An acidic surface interspersed with aromatic side chains poses a two-part problem: a binder must cover the rings without stranding charged groups away from water. The site considered here, on the SMI1/KNR4 family protein of Metabacillus fastidiosus, is such a surface, and the binder is a nanobody. Structures and outcomes alike are predictions, and none rests on a binding measurement.

Target sequence: MDHWTDMIAVMMSVKQEMQKYDKEKLWGYYLPETAAAESKITEAENCLGFFLDPYYKEFLKHANGWKGFSQTIDLFGTEELCQSEDMKYANMILNAIENSVIEESSFSRDQLLPIAATKTDKDLFVLTKWNKSSPRIVIWFAGEEVERFDNFKQFFLAMIDYNKDDLDYLKDHD

Starting nanobody: DVQLVESGGGLVQPGGSLRLSCAASESISKKRPFAWYRQGPGEQRELVAVIFRIQMIFYADSVKGRFTISRDNAKNMVYLLMSNLRPEDTAVYYCNRDRPEPWGQGTQVTVSS

Predicted complex (target, then binder):
Amino acid sequence: MDHWTDMIAVMMSVKQEMQKYDKEKLWGYYLPETAAAESKITEAENCLGFFLDPYYKEFLKHANGWKGFSQTIDLFGTEELCQSEDMKYANMILNAIENSVIEESSFSRDQLLPIAATKTDKDLFVLTKWNKSSPRIVIWFAGEEVERFDNFKQFFLAMIDYNKDDLDYLKDHD
Amino acid sequence: DVQLVESGGGLVQPGGSLRLSCAASESISKKRPFAWYRQGPGEQRELVAVIFRIQMIFYADSVKGRFTISRDNAKNMVYLLMSNLRPEDTAVYYCNRDRPEPWGQGTQVTVSS
């Protein structure tokens, strides 16, 4: 059973605490977008030409994206996934990554779907499109590969941990 | 675990420039924030600049527009480029990624005629 409601609530709690301690207002603090209707998810898949990862799709049924998800990273919902200005920018960043970096990842650019990005740096999170028997992974690029996550759920949990690290920093420097 | 060593300080005239370096003993991860602090004579240590994992940067009001923090992960280096230096910038400068970990020896910056 997926526990998306609980995981989202944990992230909301962490971000609420961050806002309390972030006296310099380093980042924005936004609520997740309301759940995507099934028709919106289907519409996005039709536009993209492929089915979304099941973990990501289940997330979207609880929250249709999340601005300021982690620092200045925006987590995409259905409105961003196809032909948005945010997706155009994310694809521009993906295309700017050196070919050797992409080759070392064991994927091609056309196998990768941007799902989170920022406009303050070159950080980009991509989810693999190809759904073989192997796990569907998330990769964090920032010019180079920074980290990869076994699936979208593990990516989400890792971002909770990164936000907790930010909170600890804010508390230590309050 | 990571050892951070400050360097690049020295004596400089008002209006001058210096680039401070912070060398890490092992790979610097962009996942952690890095900060420069300074401590003037008889003063408490104060935060100067911070660089965060998604390259969000904070500067103390006293140095904003004059100082630039940057990071080179390939070289395991964090830098503080200081320009238009003033006598008030005279201090020992320290880099650190986590508080309250032990401070390094720092690097002395002296701005004087």
């Amino acid at each position: 059973m997926d526990h998306w409601t609980d995981m989202i609530a944990v992230m909301m709690s962490v971000k609420q605490e961050m806002q309390k301690y972030d006296k310099e207002k380093l980042w924005g603090y936004y609520l997740p977008e309301t759940a995507a209707a099934e028709s919106k998810i289907t519409e996005a898949e039709n536009c993209l030409g492929f089915f979304l990862d099941p973990y990501y799709k289940e997330f979207l049924k609880h929250a249709n994206g999340w601005k300021g998800f982690s620092q200045t990273i925006d987590l995409f919902g259905t409105e961003e996934l196809c032909q948005s200005e945010d997706m155009k920018y994310a694809n521009m960043i993906l295309n700017a990554i050196e070919n050797s970096v992409i080759e070392e990842s064991s994927f091609s650019r056309d196998q990768l779907l941007p799902i989170a990005a920022t406009k303050t740096d070159k950080d980009l999170f991509v989810l693999t499109k190809w759904n073989k028997s192997s796990p569907r992974i998330v990769i964090w690029f920032a010019g180079e590969e920074v980290e990869r996550f076994d699936n979208f759920k593990q990516f989400f949990l890792a971002m909770i941990d990164y936000n907790k690290d930010d909170l600890d920093y804010l508390k230590d420097h309050d | 675990d990571v050892q951070l060593v400050e360097s690049g300080g020295g004596l400089v005239q008002p209006g001058g420039s210096l680039r401070l370096s912070c060398a890490a003993s092992e790979s610097i991860s962009k996942k952690r924030p890095f900060a420069w602090y300074r401590q003037g004579p008889g003063e408490q240590r104060e935060l100067v600049a911070v660089i965060f994992r998604i390259q969000m940067i904070f500067y103390a009001d006293s140095v904003k527009g004059r100082f630039t923090i940057s990071r080179d992960n390939a070289k395991n280096m964090v830098y503080l480029l200081m320009s238009n230096l003033r006598p008030e910038d005279t201090a020992v400068y320290y880099c650190n990624r986590d508080r309250p970990e032990p401070w390094g020896q720092g690097t002395q910056v002296t701005v004087s005629s």

Numbering runs sequentially along each chain, not by an antibody scheme. All replacements are in the nanobody, and each mutant is compared with the parent, the best design so far. Initially this is the starting sequence, which cannot be placed reliably on the target.

The first mutant combines K31I in CDR1 with Q55G in CDR2, where neither original residue has assignable contacts. Predicted affinity is lower. The mutant also lacks a reliable pose, so no structural explanation is available.

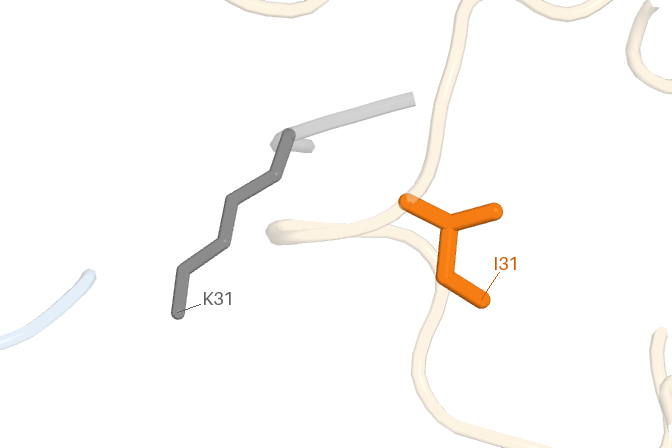
K31I, with the old binder laid onto the new pose and no target residue near enough to draw; close-ups show old side chains in gray, new in orange and target residues in blue. The close-ups each come from a single predicted structure, whose polar contacts are dashed; the text follows the consensus of the predictions, so the two can differ.

P33S in CDR1 and R53L in CDR2 likewise replace residues with unknown partners. This pair is inferior by the score. Its placement remains uncertain, and the two effects cannot be separated.

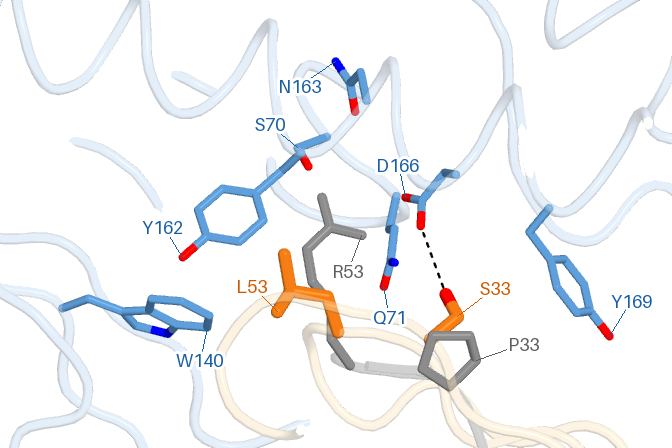
R53L and P33S with target S70, Q71, W140, Y162, N163, D166 and Y169.

K30R in CDR1 is paired with D98K in CDR3, again with no prior contacts to compare. The mutant is expected to be a stronger binder and becomes the parent. A pose emerges: R30 forms salt bridges with target D121 and D123 and touches A142 and V146, while K98 makes a backbone hydrogen bond to target Y169. Exchanging an acid for a base plausibly suits this acidic site, although neither replacement is tested alone.

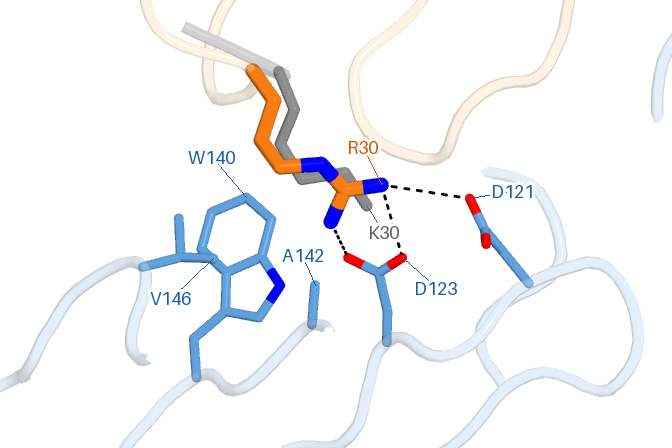
K30R with target D121, D123, W140, A142 and V146.

The next mutant carries I54M, M56T and R99E. In the parent, I54 contacts target Q71, I73 and D123, M56 lies against L26, W27 and T72, and R99 pairs with D172. Predicted affinity is higher, and all three are carried forward. M54 extends its reach to target F125 and W140 and adds a backbone hydrogen bond to Q71, while T56 hydrogen-bonds to W27. E99 has no persistent partner, but binder K98 takes over the D172 salt bridge. Flexible methionine may fill the aromatic patch better, though the credit belongs to the set.

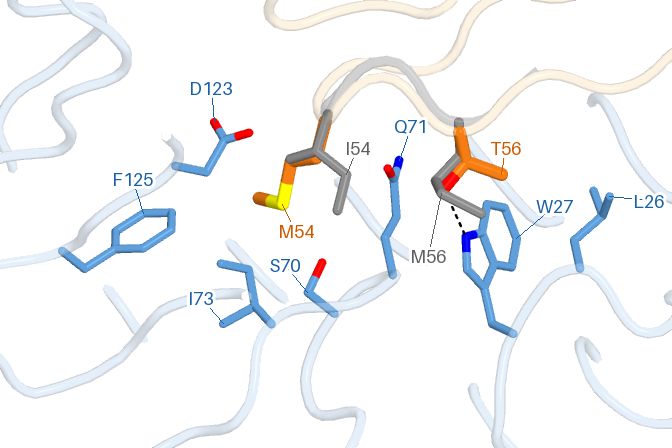
I54M and M56T with target L26, W27, S70, Q71, I73, D123 and F125.

F52Q, I57L and K98D are then combined. F52 rests against target L26, W27, D166 and Y169, I57 grazes L26, and K98 engages D168, Y169 and D172. Predicted affinity is much lower. The pose becomes unreliable, perhaps because a central ring is lost just as an acid returns beside target carboxylates.

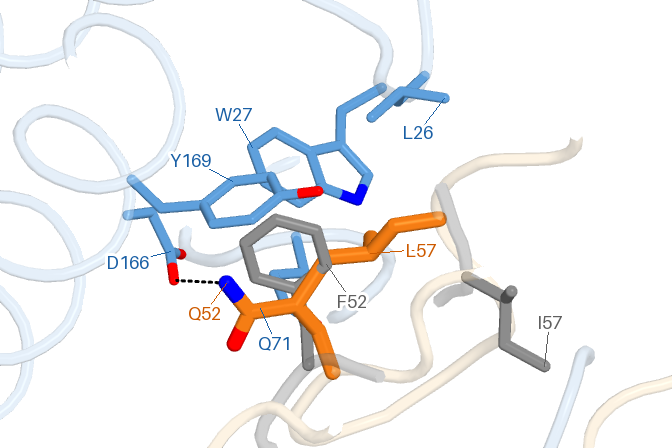
F52Q and I57L with target L26, W27, Q71, D166 and Y169.

R30S removes an arginine that bridges to target D123 and touches V146. The score is essentially unchanged, and the parent stays. Serine makes no lasting contact, suggesting that this salt bridge contributes little.

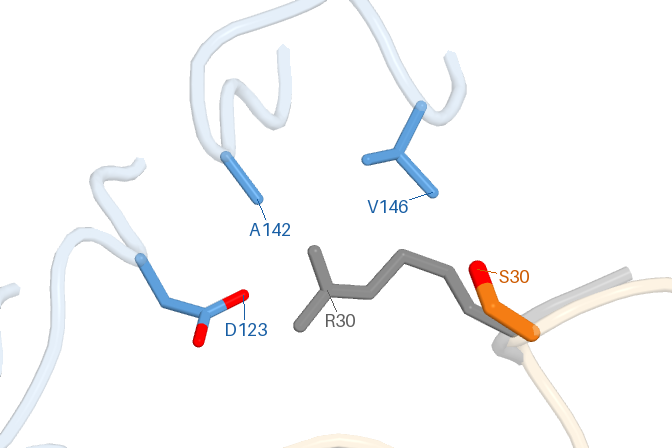
R30S with target D123, A142 and V146.

V50I enlarges a CDR2 residue in contact with target Y169. Predicted affinity is about the same, so valine is retained. Isoleucine meets the same ring, and a hydrogen bond gained between binder Y37 and target H173 may offset contacts lost elsewhere in CDR2.

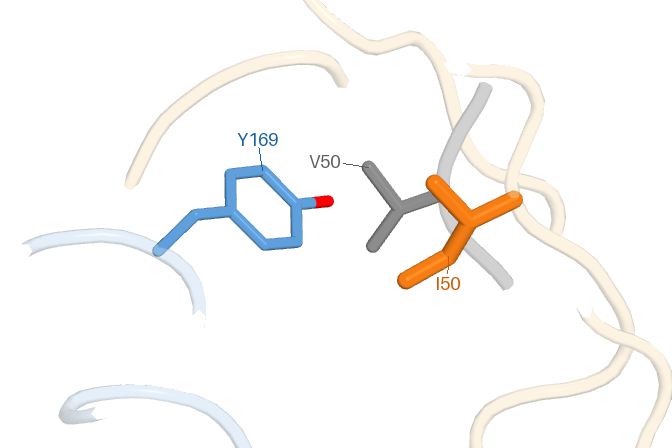
V50I with target Y169.

P33V, R53S and F58N are introduced together. P33 lies on target Y169, and F58 on E24, L26 and H173. R53 hydrogen-bonds to target S70, Y162 and N163, touches Q71 and W140, and forms a salt bridge with D166. The mutant is comparable by the score and is not adopted. V33 touches target D165 and Y169, S53 hydrogen-bonds to Q71 and D166, and N58 bonds to E24. A neutral total could conceal opposing effects.

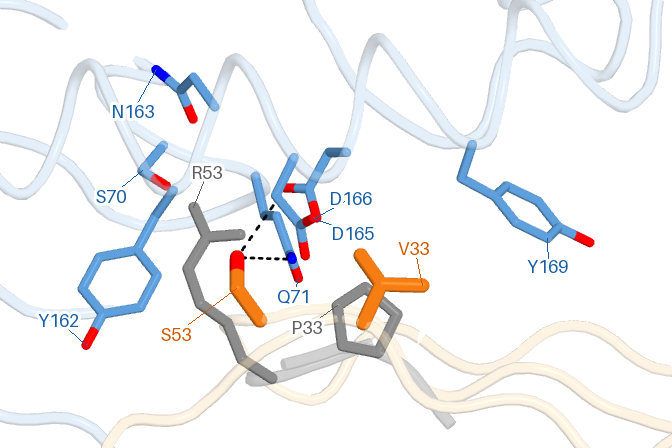
R53S and P33V with target S70, Q71, Y162, N163, D165, D166 and Y169.

F52I replaces the ring lying among target L26, W27, D166 and Y169, and the accompanying N96F alters a residue that only skims Y169. This mutant is expected to be a far weaker binder. I52 retains only W27, F96 finds no stable partner, and binder M54 loses its bond to target Q71. Hydrophobicity alone seems insufficient at position 52, although N96F may share responsibility.

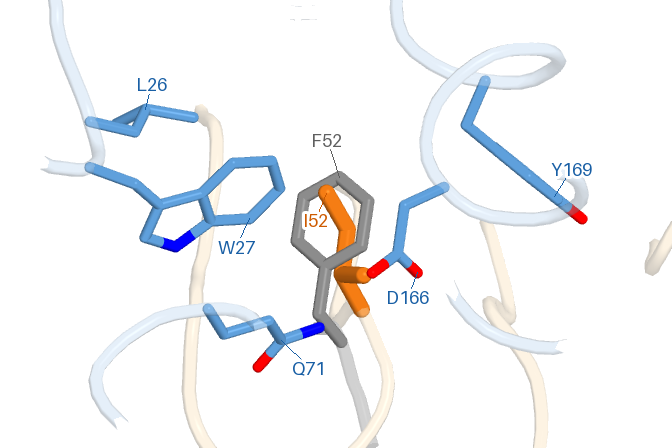
F52I with target L26, W27, Q71, D166 and Y169.

In K31M with F52S, the same phenylalanine is replaced along with a lysine lying against target W140, V146, E147 and Y162. The result is markedly inferior by the score. No dependable pose remains; serine is probably too small to substitute for the ring, and the lysine's charge may also be missed.

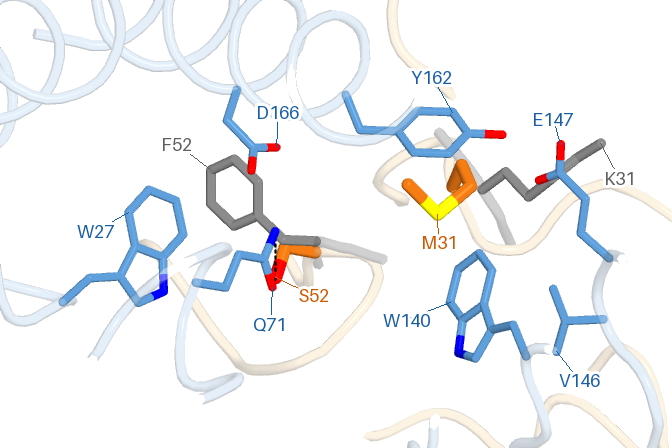
K31M and F52S with target W27, Q71, W140, V146, E147, Y162 and D166.

F52K, I57L and N96Q alter that ring and the residues lightly touching target L26 and Y169, respectively. Predicted affinity is far lower, and the placement is again uncertain. Every replacement of F52 so far accompanies a large loss, which implicates the ring even though it is never changed alone.

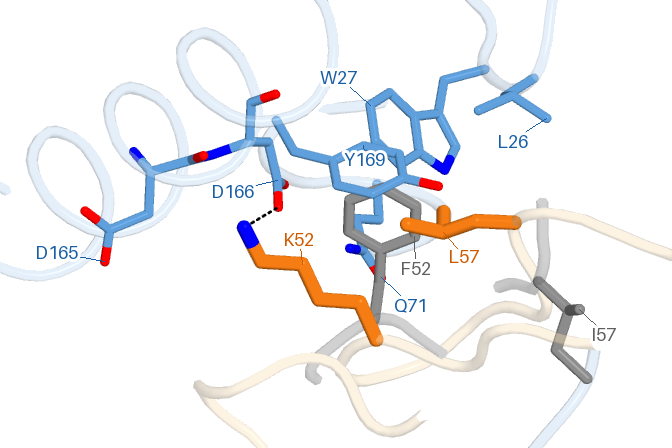
F52K and I57L with target L26, W27, Q71, D165, D166 and Y169.

R53S by itself removes the arginine's network with target S70, Q71, W140, Y162, N163 and D166. The mutant is superior by the score and becomes the parent. S53 hydrogen-bonds to target Q71 and touches W140, while binder R30 gains a salt bridge with target E144. Confining and desolvating a bulky arginine here may cost more than its bonds repay.

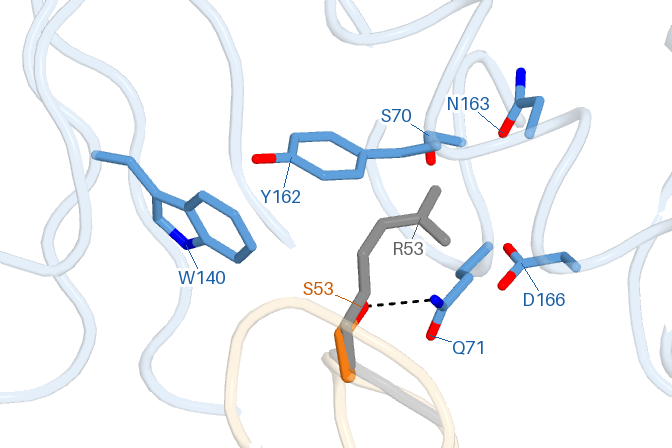
R53S with target S70, Q71, W140, Y162, N163 and D166.

K31S, V50Y and M54N follow. K31 contacts target W140, V146 and E147, V50 meets Y169, and M54 spans Q71, I73, D123, F125 and W140. A much weaker binder is expected. The model cannot position it reliably; lost nonpolar contact at 31 and 54, or crowding by tyrosine at 50, could each contribute.

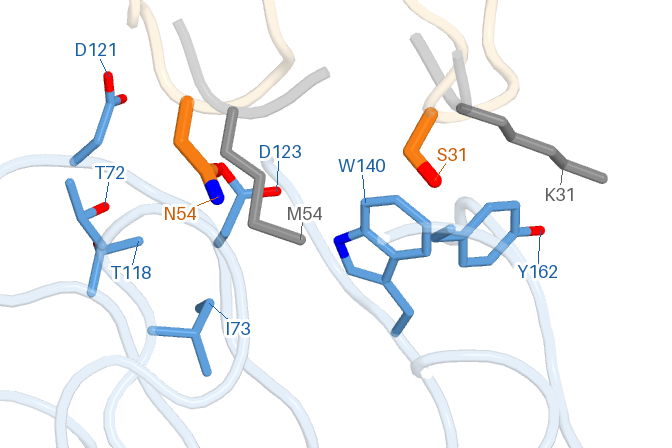
M54N and K31S, laid onto the parent's pose, with target T72, I73, T118, D121, D123, W140 and Y162.

R32G and F34V in CDR1 are combined with P100S in CDR3. R32 forms a salt bridge with target D165, F34 brushes Y169, and P100 has no consistent partner. Predicted affinity is higher, and this mutant becomes the parent. G32 and V34 make little or no contact, but S100 hydrogen-bonds to target D172 through both side chain and backbone, and framework Y37 engages target H173. Serine supplies donors that proline lacks, and a less bulky CDR1 may seat more easily; their shares are unresolved.

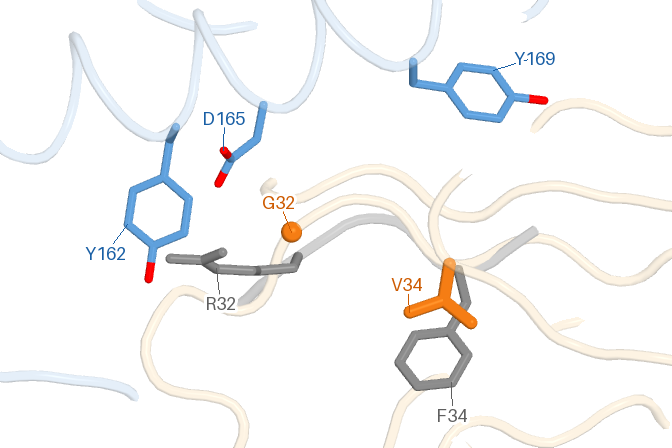
R32G and F34V with target Y162, D165 and Y169.

P33V, Q55G and F58N are applied to this parent, in which P33 contacts target D165, D166 and Y169, Q55 touches D121, and F58 covers E24 and L26. The mutant is inferior by the score. V33 loses D166, G55 trades D121 for a backbone hydrogen bond to Q71, and N58 bonds to E24. The new bonds apparently do not compensate for the side chains removed.

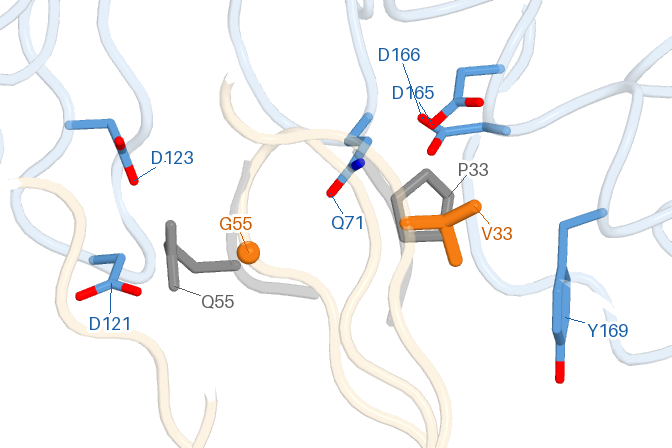
P33V and Q55G with target Q71, D121, D123, D165, D166 and Y169.

P33V with F58N alters the same proline and phenylalanine contacts while keeping Q55. This too is expected to be a weaker binder. V33 keeps all of proline's partners, and N58 bonds to target E24 but leaves L26. A loss therefore occurs even without Q55G.

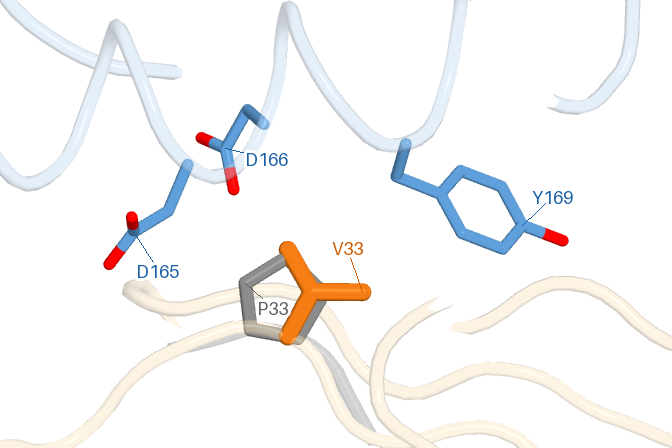
P33V, from the double mutant, with target D165, D166 and Y169.

P33V alone tests the proline against target D165, D166 and Y169. Predicted affinity is lower. Valine touches the same residues, so the contacts offer no explanation; proline may help by restraining CDR1. Such a penalty could have masked the benefit of R53S when the two were combined.

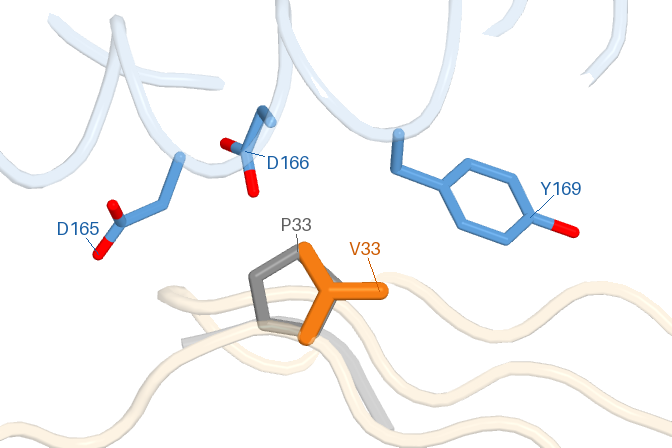
P33V, as a single replacement, with target D165, D166 and Y169.

F58N alone removes the ring over target E24 and L26. Predicted affinity hardly changes, and the parent is kept. N58 hydrogen-bonds to E24 and still touches L26, apparently an even exchange, which points to P33V as the main liability in the double mutant.

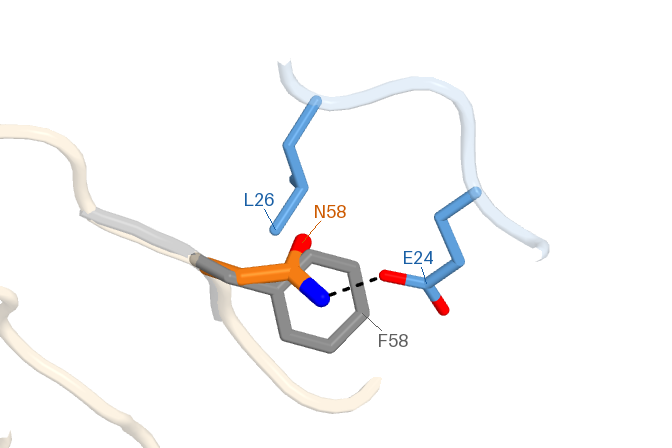
F58N with target E24 and L26.

The best design overall carries K30R, R32G, F34V, R53S, I54M, M56T, D98K, R99E and P100S. It has a confidently modelled interface and is expected to be a far stronger binder than the starting nanobody.

Final nanobody: DVQLVESGGGLVQPGGSLRLSCAASESISRKGPVAWYRQGPGEQRELVAVIFSMQTIFYADSVKGRFTISRDNAKNMVYLLMSNLRPEDTAVYYCNRKESEPWGQGTQVTVSS

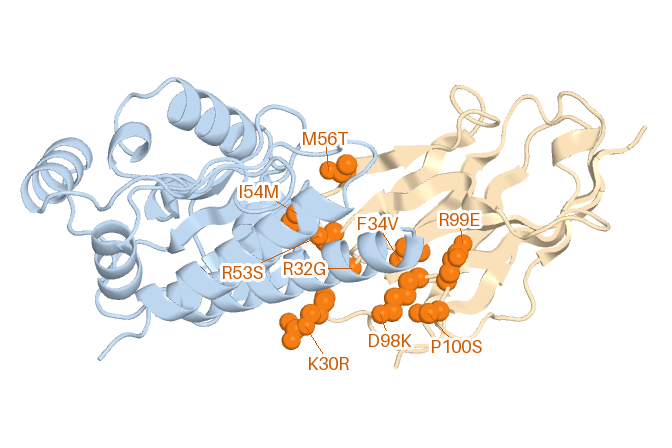
The final complex, with the target in pale blue, the binder in pale orange and side chains that differ from the start as orange spheres.

For this target, the predictions favor an interface centered on CDR2. Phenylalanine at binder position 52 spans target L26, W27, D166 and Y169, and methionine at 54 covers target I73, F125, W140, M159 and Y162. Small hydroxyl side chains at binder positions 53 and 56 supply hydrogen bonds to target Q71 and W27. Proline is preferred at 33, valine or isoleucine suits 50, and lysine at 98 with serine at 100 complements target D172. Positions 30 and 58 tolerate smaller polar residues. The isolated replacements argue against arginine at 53 and valine at 33; combined ones caution against replacing F52 or K31, placing an acid at 98, or putting tyrosine at 50 and asparagine at 54. Despite the site's acidity, the predictions appear to reward close fit and well-placed hydrogen bonds more consistently than salt bridges.